# Nanobody variants against a Digenea dynein light chain

The target was a dynein light chain from Digenea, the parasitic flukes, and the sequence used may represent one domain of the protein. The binding site lay along an N-terminal β-strand, the helix beside it and nearby loops.

Target sequence: MTLNRAVVENYDMPNEMQEDAVRMAIDAVQRYSVPKDIAAHLKREFDKKYEPAWHCVVGREFGSCVMHESERFIYFYLDGKAFMLYRCGQ

Starting nanobody (VHH): QLQLVESGGGLVQAGGSLRLSCTASGSGSYNGWFRQGPGKEREFVAYISWSDEITYYADSVKGRFTISRDNAKNTLYLQMNSLKSEDTAVYYCAATKSVRKSPQVWGKGTRVTVSS

The two are predicted to dock like this:
């Protein structure tokens, strides 16, 4: 069993939800190797637990500019990958 | 009642490495490192969640410092690599409920001096 630690770079999100994001990301990288599939898994799991619509971007290097709901944004590194996860919708 | 004791400070050359330890006794979290440089306010350095899954670092130490915890030994660590003169400070172990909240318990501190 490999202990992976996320490094949170920026967030606007409750602590328990941040822990879920990291746990689900750890699960996603164990199941999938392609960034698109990792992102899709994390987005789907968050939609199930926290209501749609979540969006997730996974990659090694990217710029971004997004609007997000209050308390519904996290950006972290895990396993050499950047993860951006946020909710935006009505 | 939580008590925290830091150790491992000392004099080290720039570019060198040092590992700080913080031994906890009593009940509670022991999950953060802070530092206070000469003539400066205490500043956040690193935090690790109780689950050991999430870490946070000050921008000034990212990529150089690593926080970890050994729950079997009730010990919090700070591995400091690629040290710079700007890292000279008294380093404090701390207990806090989250990265955004002020610590409730502090250690006495351990002094780190980085010579150029």
């Amino acid at each position: 069993m490999t202990l992976n630690r996320a490094v949170v770079e920026n967030y606007d999100m409750p602590n328990e939800m941040q822990e879920d994001a990291v746990r689900m990301a750890i699960d996603a990288v164990q199941r999938y190797s392609v960034p698109k599939d990792i992102a899709a898994h994390l987005k789907r799991e968050f939609d199930k637990k926290y209501e749609p619509a979540w969006h997730c971007v996974v990659g090694r290097e990217f710029g971004s500019c997004v609007m997000h709901e209050s308390e519904r944004f996290i950006y972290f590194y895990l396993d050499g990958k950047a993860f951006m996860l946020y909710r935006c919708g009505q | 009642q939580l008590q925290l004791v830091e150790s491992g400070g000392g004099l080290v050359q720039a570019g060198g490495s040092l590992r700080l330890s913080c031994t906890a006794s009593g009940s509670g979290s022991y999950n953060g490192w802070f530092r206070q440089g000469p003539g400066k306010e205490r500043e956040f350095v690193a935090y690790i969640s109780w689950s050991d899954e999430i870490t946070y670092y000050a921008d000034s130490v990212k990529g150089r410092f690593t926080i970890s915890r050994d729950n079997a030994k009730n010990t919090l660590y700070l591995q400091m690599n690629s040290l710079k003169s700007e890292d000279t400070a008294v380093y404090y172990c701390a207990a806090t409920k989250s990265v955004r909240k002020s610590p409730q318990v502090w250690g006495k501190g351990t002094r780190v001096t980085v010579s150029s």

Numbering runs sequentially along each chain and follows no antibody scheme. The target's strand contributed R5 to E9 and Y11, its helix N15, Q18, E19, V22 and I26, and its loops N4, M13, P14 and E71.

All structures and changes in binding were computed, and none was checked by experiment. Each candidate was made from, and compared with, the best design up to that point, called the reference.

## 1. T55L

Binder T55, at the end of CDR2, formed backbone hydrogen bonds with target A6 and V8, and its hydroxyl also bonded to the A6 backbone. Leucine was predicted to be advantageous, and this candidate became the reference.

L55 preserved the backbone pairing and laid its side chain against target R5 and V7. Elsewhere, binder R100 gained a salt bridge to target E71, while binder I48 lost contact with R5. Covering the strand's nonpolar surface was probably worth more than the hydroxyl's bond.

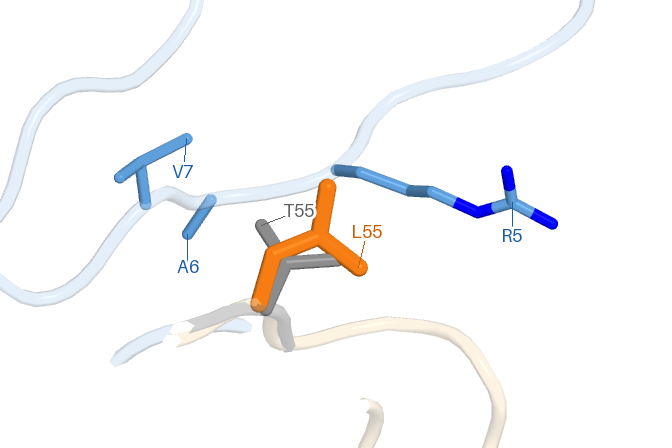
T55L beside target R5, A6 and V7, with the old side chain gray, the new one orange and target residues blue. Dashes in these pictures mark polar contacts in a single prediction; the description keeps to bonds found in a majority of the models.

## 2. S98D

In CDR3, binder S98 only grazed N15 at the start of the target helix. With aspartate there, predicted binding was stronger, and the edit was carried forward.

D98 rested more fully against N15. No new hydrogen bond or salt bridge appeared, so a closer fit to this polar residue was the likeliest explanation.

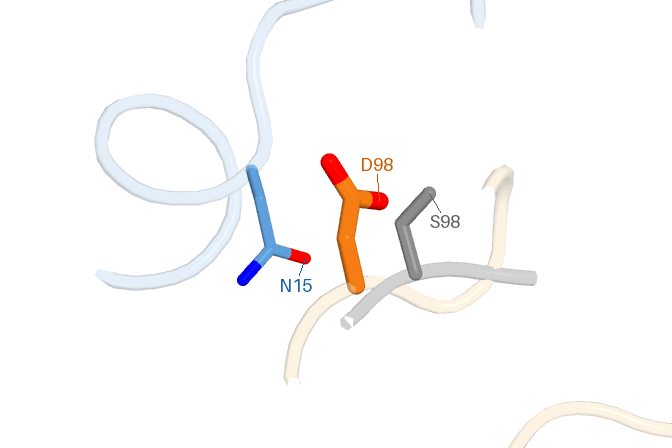
S98D beside target N15.

## 3. I54S and Y56N

Two binder side chains were exchanged for smaller, polar ones. I54 had leaned on E19 and V22 of the target helix, while Y56 had covered target V8 and Y11 and hydrogen-bonded to Q18. The candidate ranked far worse and was dropped.

The nanobody could no longer be placed reliably on the target. Loss of hydrophobic surface between strand and helix was a plausible cause, though the pair did not separate the two edits' effects.

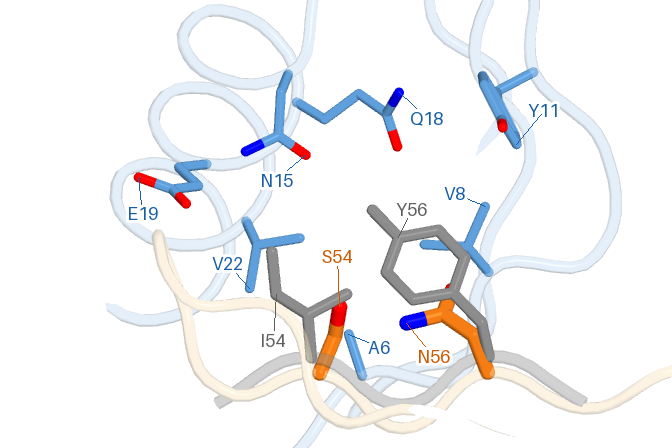
I54S and Y56N laid onto the reference pose, with target V8, Y11, Q18, E19 and V22.

## 4. L55T

Threonine returned to binder position 55, where leucine had lain across target R5 and V7. The reversal was expected to reduce affinity, so L55 stayed.

The hydroxyl's bond to the target A6 backbone came back, but the R5 and V7 contacts disappeared, as did that between binder D98 and target N15. Since both residues kept the backbone pairing, side-chain coverage again seemed to make the difference.

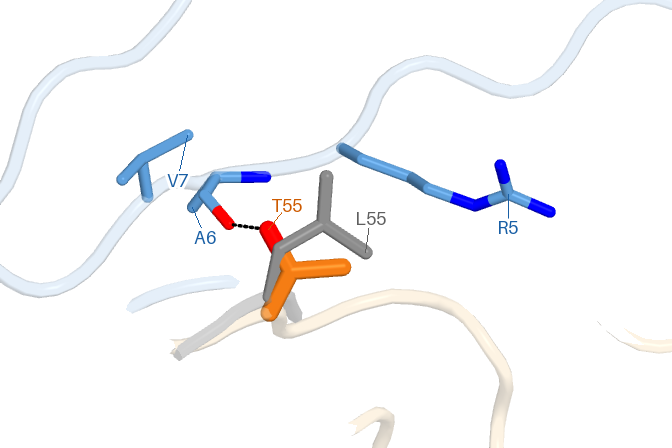
L55T beside target R5, A6 and V7.

## 5. I54K

Lysine replaced binder I54, which had touched target E19 and V22. This was predicted to be severely damaging, and the reference was unchanged.

No dependable model of the complex emerged. Although E19 might look like a salt-bridge partner, the surroundings included nonpolar target A6, V8 and V22. Burying a charge among them probably cost more than any pairing could repay.

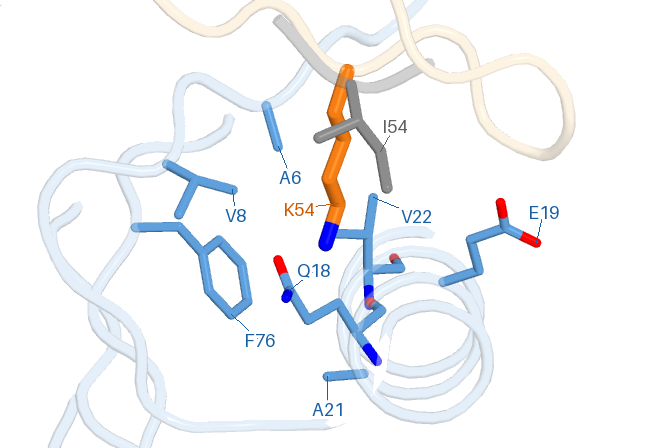
I54K laid onto the reference pose, among target A6, V8, Q18, E19, A21, V22 and F76.

## 6. D98Y

Binder D98, lying against target N15, was changed to tyrosine. The candidate ranked worse, and aspartate was retained.

Y98 still contacted N15, but the salt bridge from binder R100 to target E71 was lost. The ring found no additional partner, and its bulk may have shifted this part of CDR3.

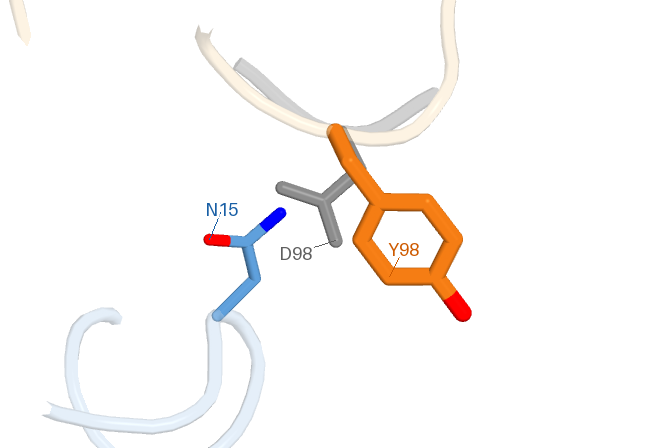
D98Y beside target N15.

## 7. I54Y and L55Y

Tyrosines replaced both binder I54, which faced target E19 and V22, and binder L55, which covered target R5 and V7. Predicted binding was much weaker, and neither edit was kept.

The binding arrangement became too uncertain for contacts to be assigned. A ring at 54 may have been too large for the space beside the helix, but a contribution from Y55 could not be excluded.

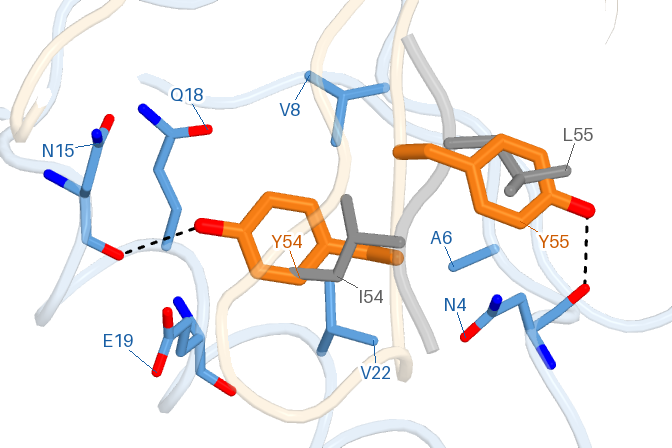
I54Y and L55Y with target N4, A6, V8, N15, Q18, E19 and V22.

## 8. N31M

Methionine replaced binder N31, a CDR1 residue with no lasting contact with the target. The edit was expected to enhance affinity greatly, and the candidate became the reference.

M31 did not engage the target either. Its neighbour Y30, however, now hydrogen-bonded to target N15 and E19 and rested against E19. The effect therefore looked indirect, with methionine perhaps settling CDR1 into a shape that presented Y30 to the helix.

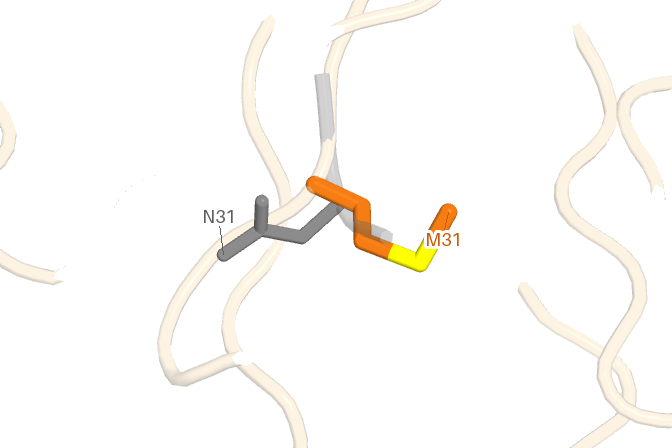
N31M, with no target residue near enough to be drawn.

## 9. G28A

Binder G28, also in CDR1 and also without a consistent target partner, became alanine. The change was predicted to be tolerated but offered no clear gain, so glycine stayed.

A28 remained off the interface. Binder Y30 no longer lay against target E19, but it kept its hydrogen bonds, which may explain why little changed.

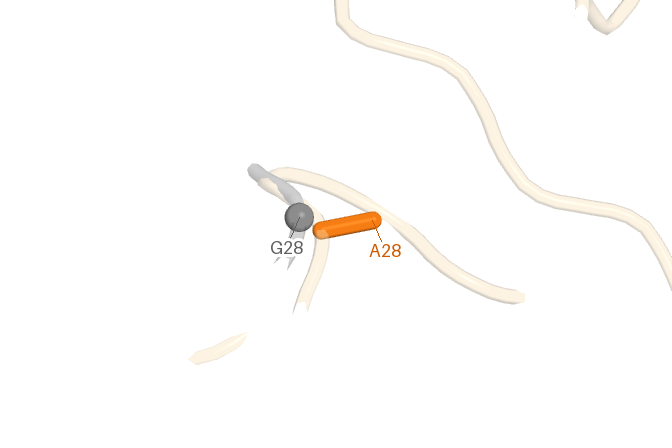
G28A, with no target residue close enough to show.

## 10. I54T and D98S

This candidate put threonine in place of binder I54, which met target E19 and V22, and serine in place of binder D98, which met target N15. It ranked far below the reference and was set aside.

No reliable bound position was found. Serine at 98 had already ranked below aspartate, yet had been compatible with a defined complex. That cast suspicion on the smaller, more polar residue at 54, although I54T was not tested alone.

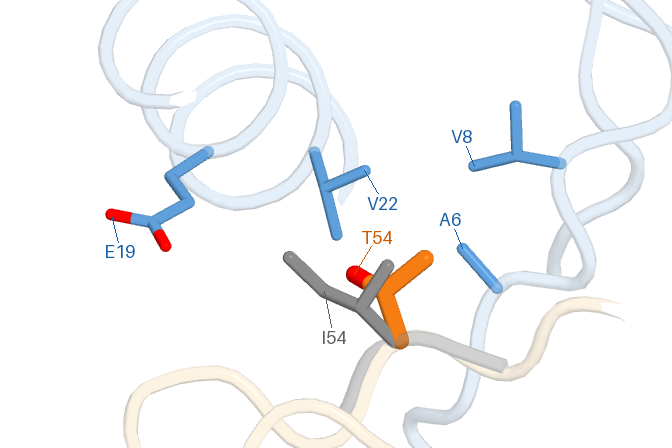
I54T laid onto the reference pose, with target A6, V8, E19 and V22.

## 11. I54L

Binder I54, in contact with target E19 and V22, was exchanged for its isomer leucine. Predicted binding was essentially unchanged, and the reference kept isoleucine.

L54 held both contacts and also reached target V8 and Q18, without evident benefit. Set against the other substitutions here, this suggested that aliphatic character and size mattered more than exact branching.

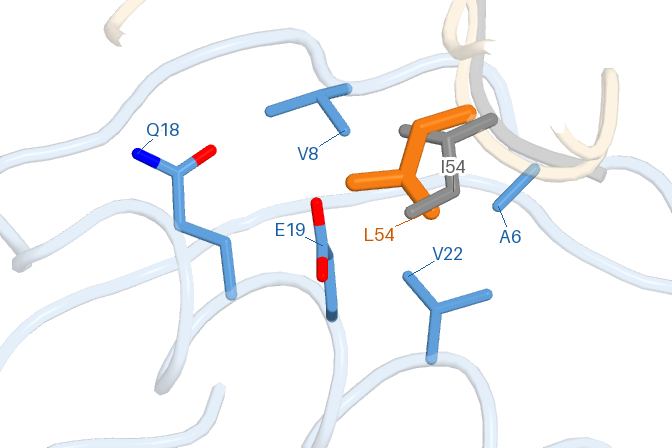
I54L among target A6, V8, Q18, E19 and V22.

## 12. Y30F

Phenylalanine removed just the hydroxyl from binder Y30, which both touched and hydrogen-bonded to target N15 and E19. A large reduction in affinity was expected, and tyrosine stayed.

F30 still lay against E19, but both hydrogen bonds and the contact with N15 were gone. A new bond from the binder K97 backbone to N15 did not compensate. The hydroxyl thus appeared central to recognising this polar patch, consistent with N31M having acted through Y30.

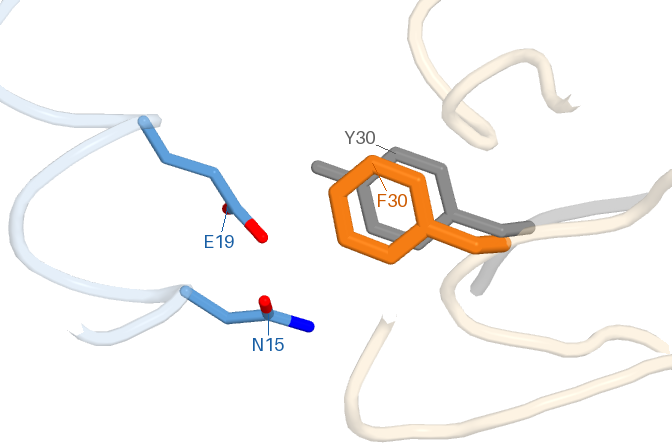
Y30F beside target N15 and E19.

## 13. D52G and K97S

Two charged binder residues were replaced together. D52 in CDR2 had hydrogen-bonded through its backbone to target R5, and K97 in CDR3 had only brushed target N15. The pair was predicted to be advantageous, and both edits entered the reference.

G52 kept the backbone bond, S97 remained marginal to N15, and binder V99 gained contact with N15. Glycine may have eased the CDR2 turn, or serine may have let CDR3 settle closer, but neither edit could be credited alone.

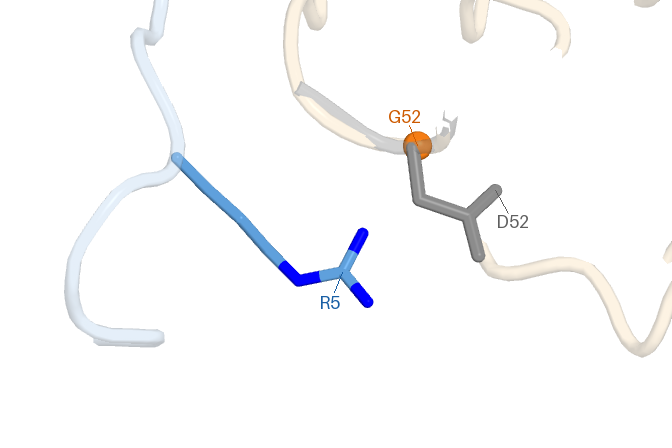
D52G beside target R5.

## 14. S97R

Arginine restored a positive charge at binder position 97, where serine scarcely reached target N15. The candidate ranked level with the reference and was not adopted.

R97 was just as peripheral, and binder K62 lost its close fit against target E9 while keeping the salt bridge. Position 97 seemed to contribute little directly.

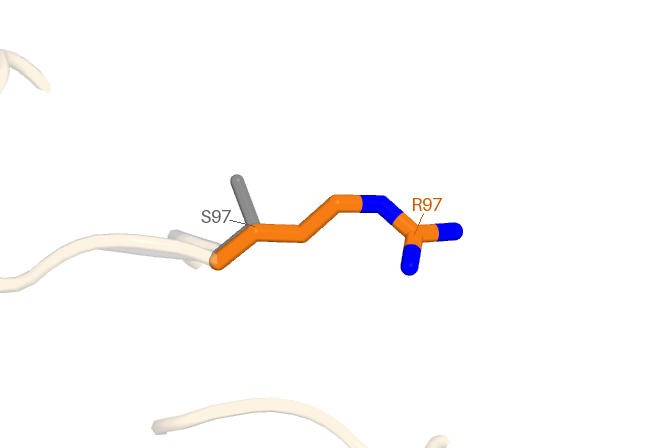
S97R, with no target residue within drawing range.

## 15. Y56L

Leucine replaced binder Y56, whose ring covered target V8 and Y11 while it hydrogen-bonded to Q18. The edit was predicted to be highly damaging and was discarded.

L56 still touched V8 and Y11, but the Q18 bond vanished, and binder Y30 lost both its hydrogen bonds and its contact with target E19. Binder I54 gained contact with Q18, and the backbones of binder S97 and V99 bonded to target N15 and Y11 respectively, without making up the loss. Y56 probably helped to orient the whole nanobody against the helix.

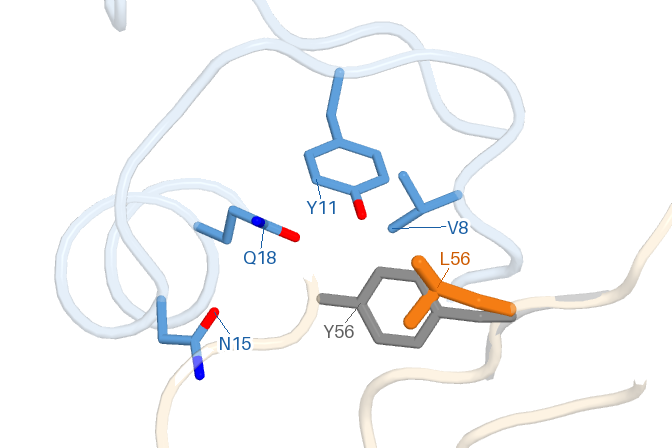
Y56L with target V8, Y11, N15 and Q18.

## 16. L55F

Binder L55, lying over target R5 and V7, was enlarged to phenylalanine. No appreciable change in affinity was expected, and leucine was retained.

F55 covered the same residues and kept the backbone pairing with target A6 and V8. This face of the strand apparently had room for a ring but little more surface to offer it.

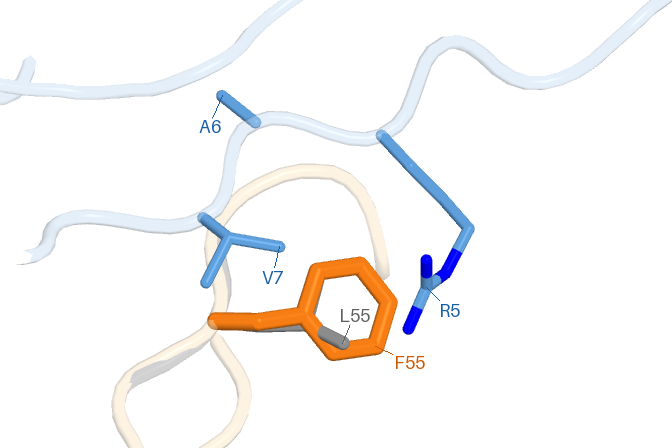
L55F beside target R5, A6 and V7.

## 17. Y56N

Asparagine was introduced alone at binder Y56, removing the side chain that bridged target V8, Y11 and Q18. Predicted binding was far weaker, and the reference stood.

The complex could not be modelled with confidence. Asparagine can form hydrogen bonds, but it was probably too short and polar to span strand and helix. This edit might by itself have accounted for the outcome of candidate 3, leaving the effect of I54S unresolved.

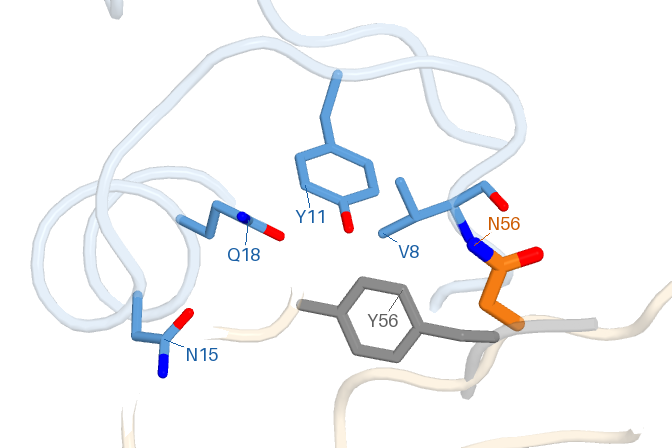
Y56N laid onto the reference pose, with target V8, Y11, N15 and Q18.

## The resulting design

The best design overall was candidate 13, carrying N31M, D52G, T55L, K97S and S98D. It ranked far better than the start, and its interface was predicted with confidence.

Final sequence: QLQLVESGGGLVQAGGSLRLSCTASGSGSYMGWFRQGPGKEREFVAYISWSGEILYYADSVKGRFTISRDNAKNTLYLQMNSLKSEDTAVYYCAATSDVRKSPQVWGKGTRVTVSS

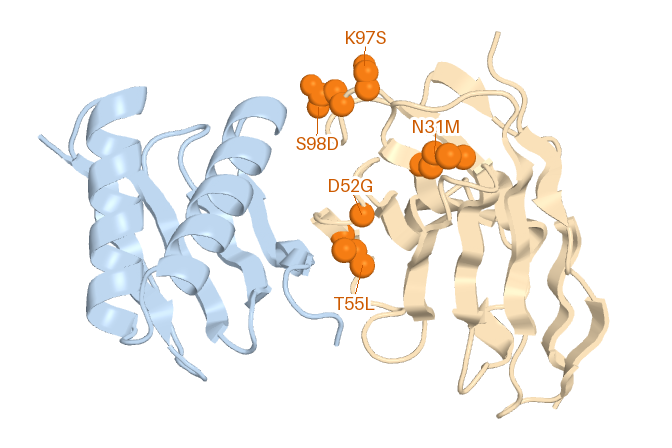
The whole final complex, with the target pale blue, the binder pale orange and side chains that differ from the start as orange spheres.

## What this target wants from a binder

The predictions favored a binder that paired with the target strand, through the backbones of binder E53 and L55 against target A6 and V8, while also holding the neighbouring helix. At binder position 54 they favored isoleucine or leucine against target E19 and V22. Position 55 did best with leucine or phenylalanine over target R5 and V7, and position 56 with tyrosine, which covered target V8 and Y11 and bonded to Q18.

On the polar part of the helix, they favored binder Y30 with its hydroxyl bonded to target N15 and E19, apparently supported by binder M31 from outside the interface. Aspartate was preferred to serine or tyrosine at binder position 98. Salt bridges from binder K62 to target E9 and from binder R100 to target E71 completed the modelled interface, though neither binder residue was varied.

The changes to avoid, by these predictions, were lysine at binder position 54, loss of the hydroxyl at 30, and a smaller residue at 56, whether nonpolar or polar. Small polar or aromatic residues at 54 were also suspect, although they appeared only in paired edits.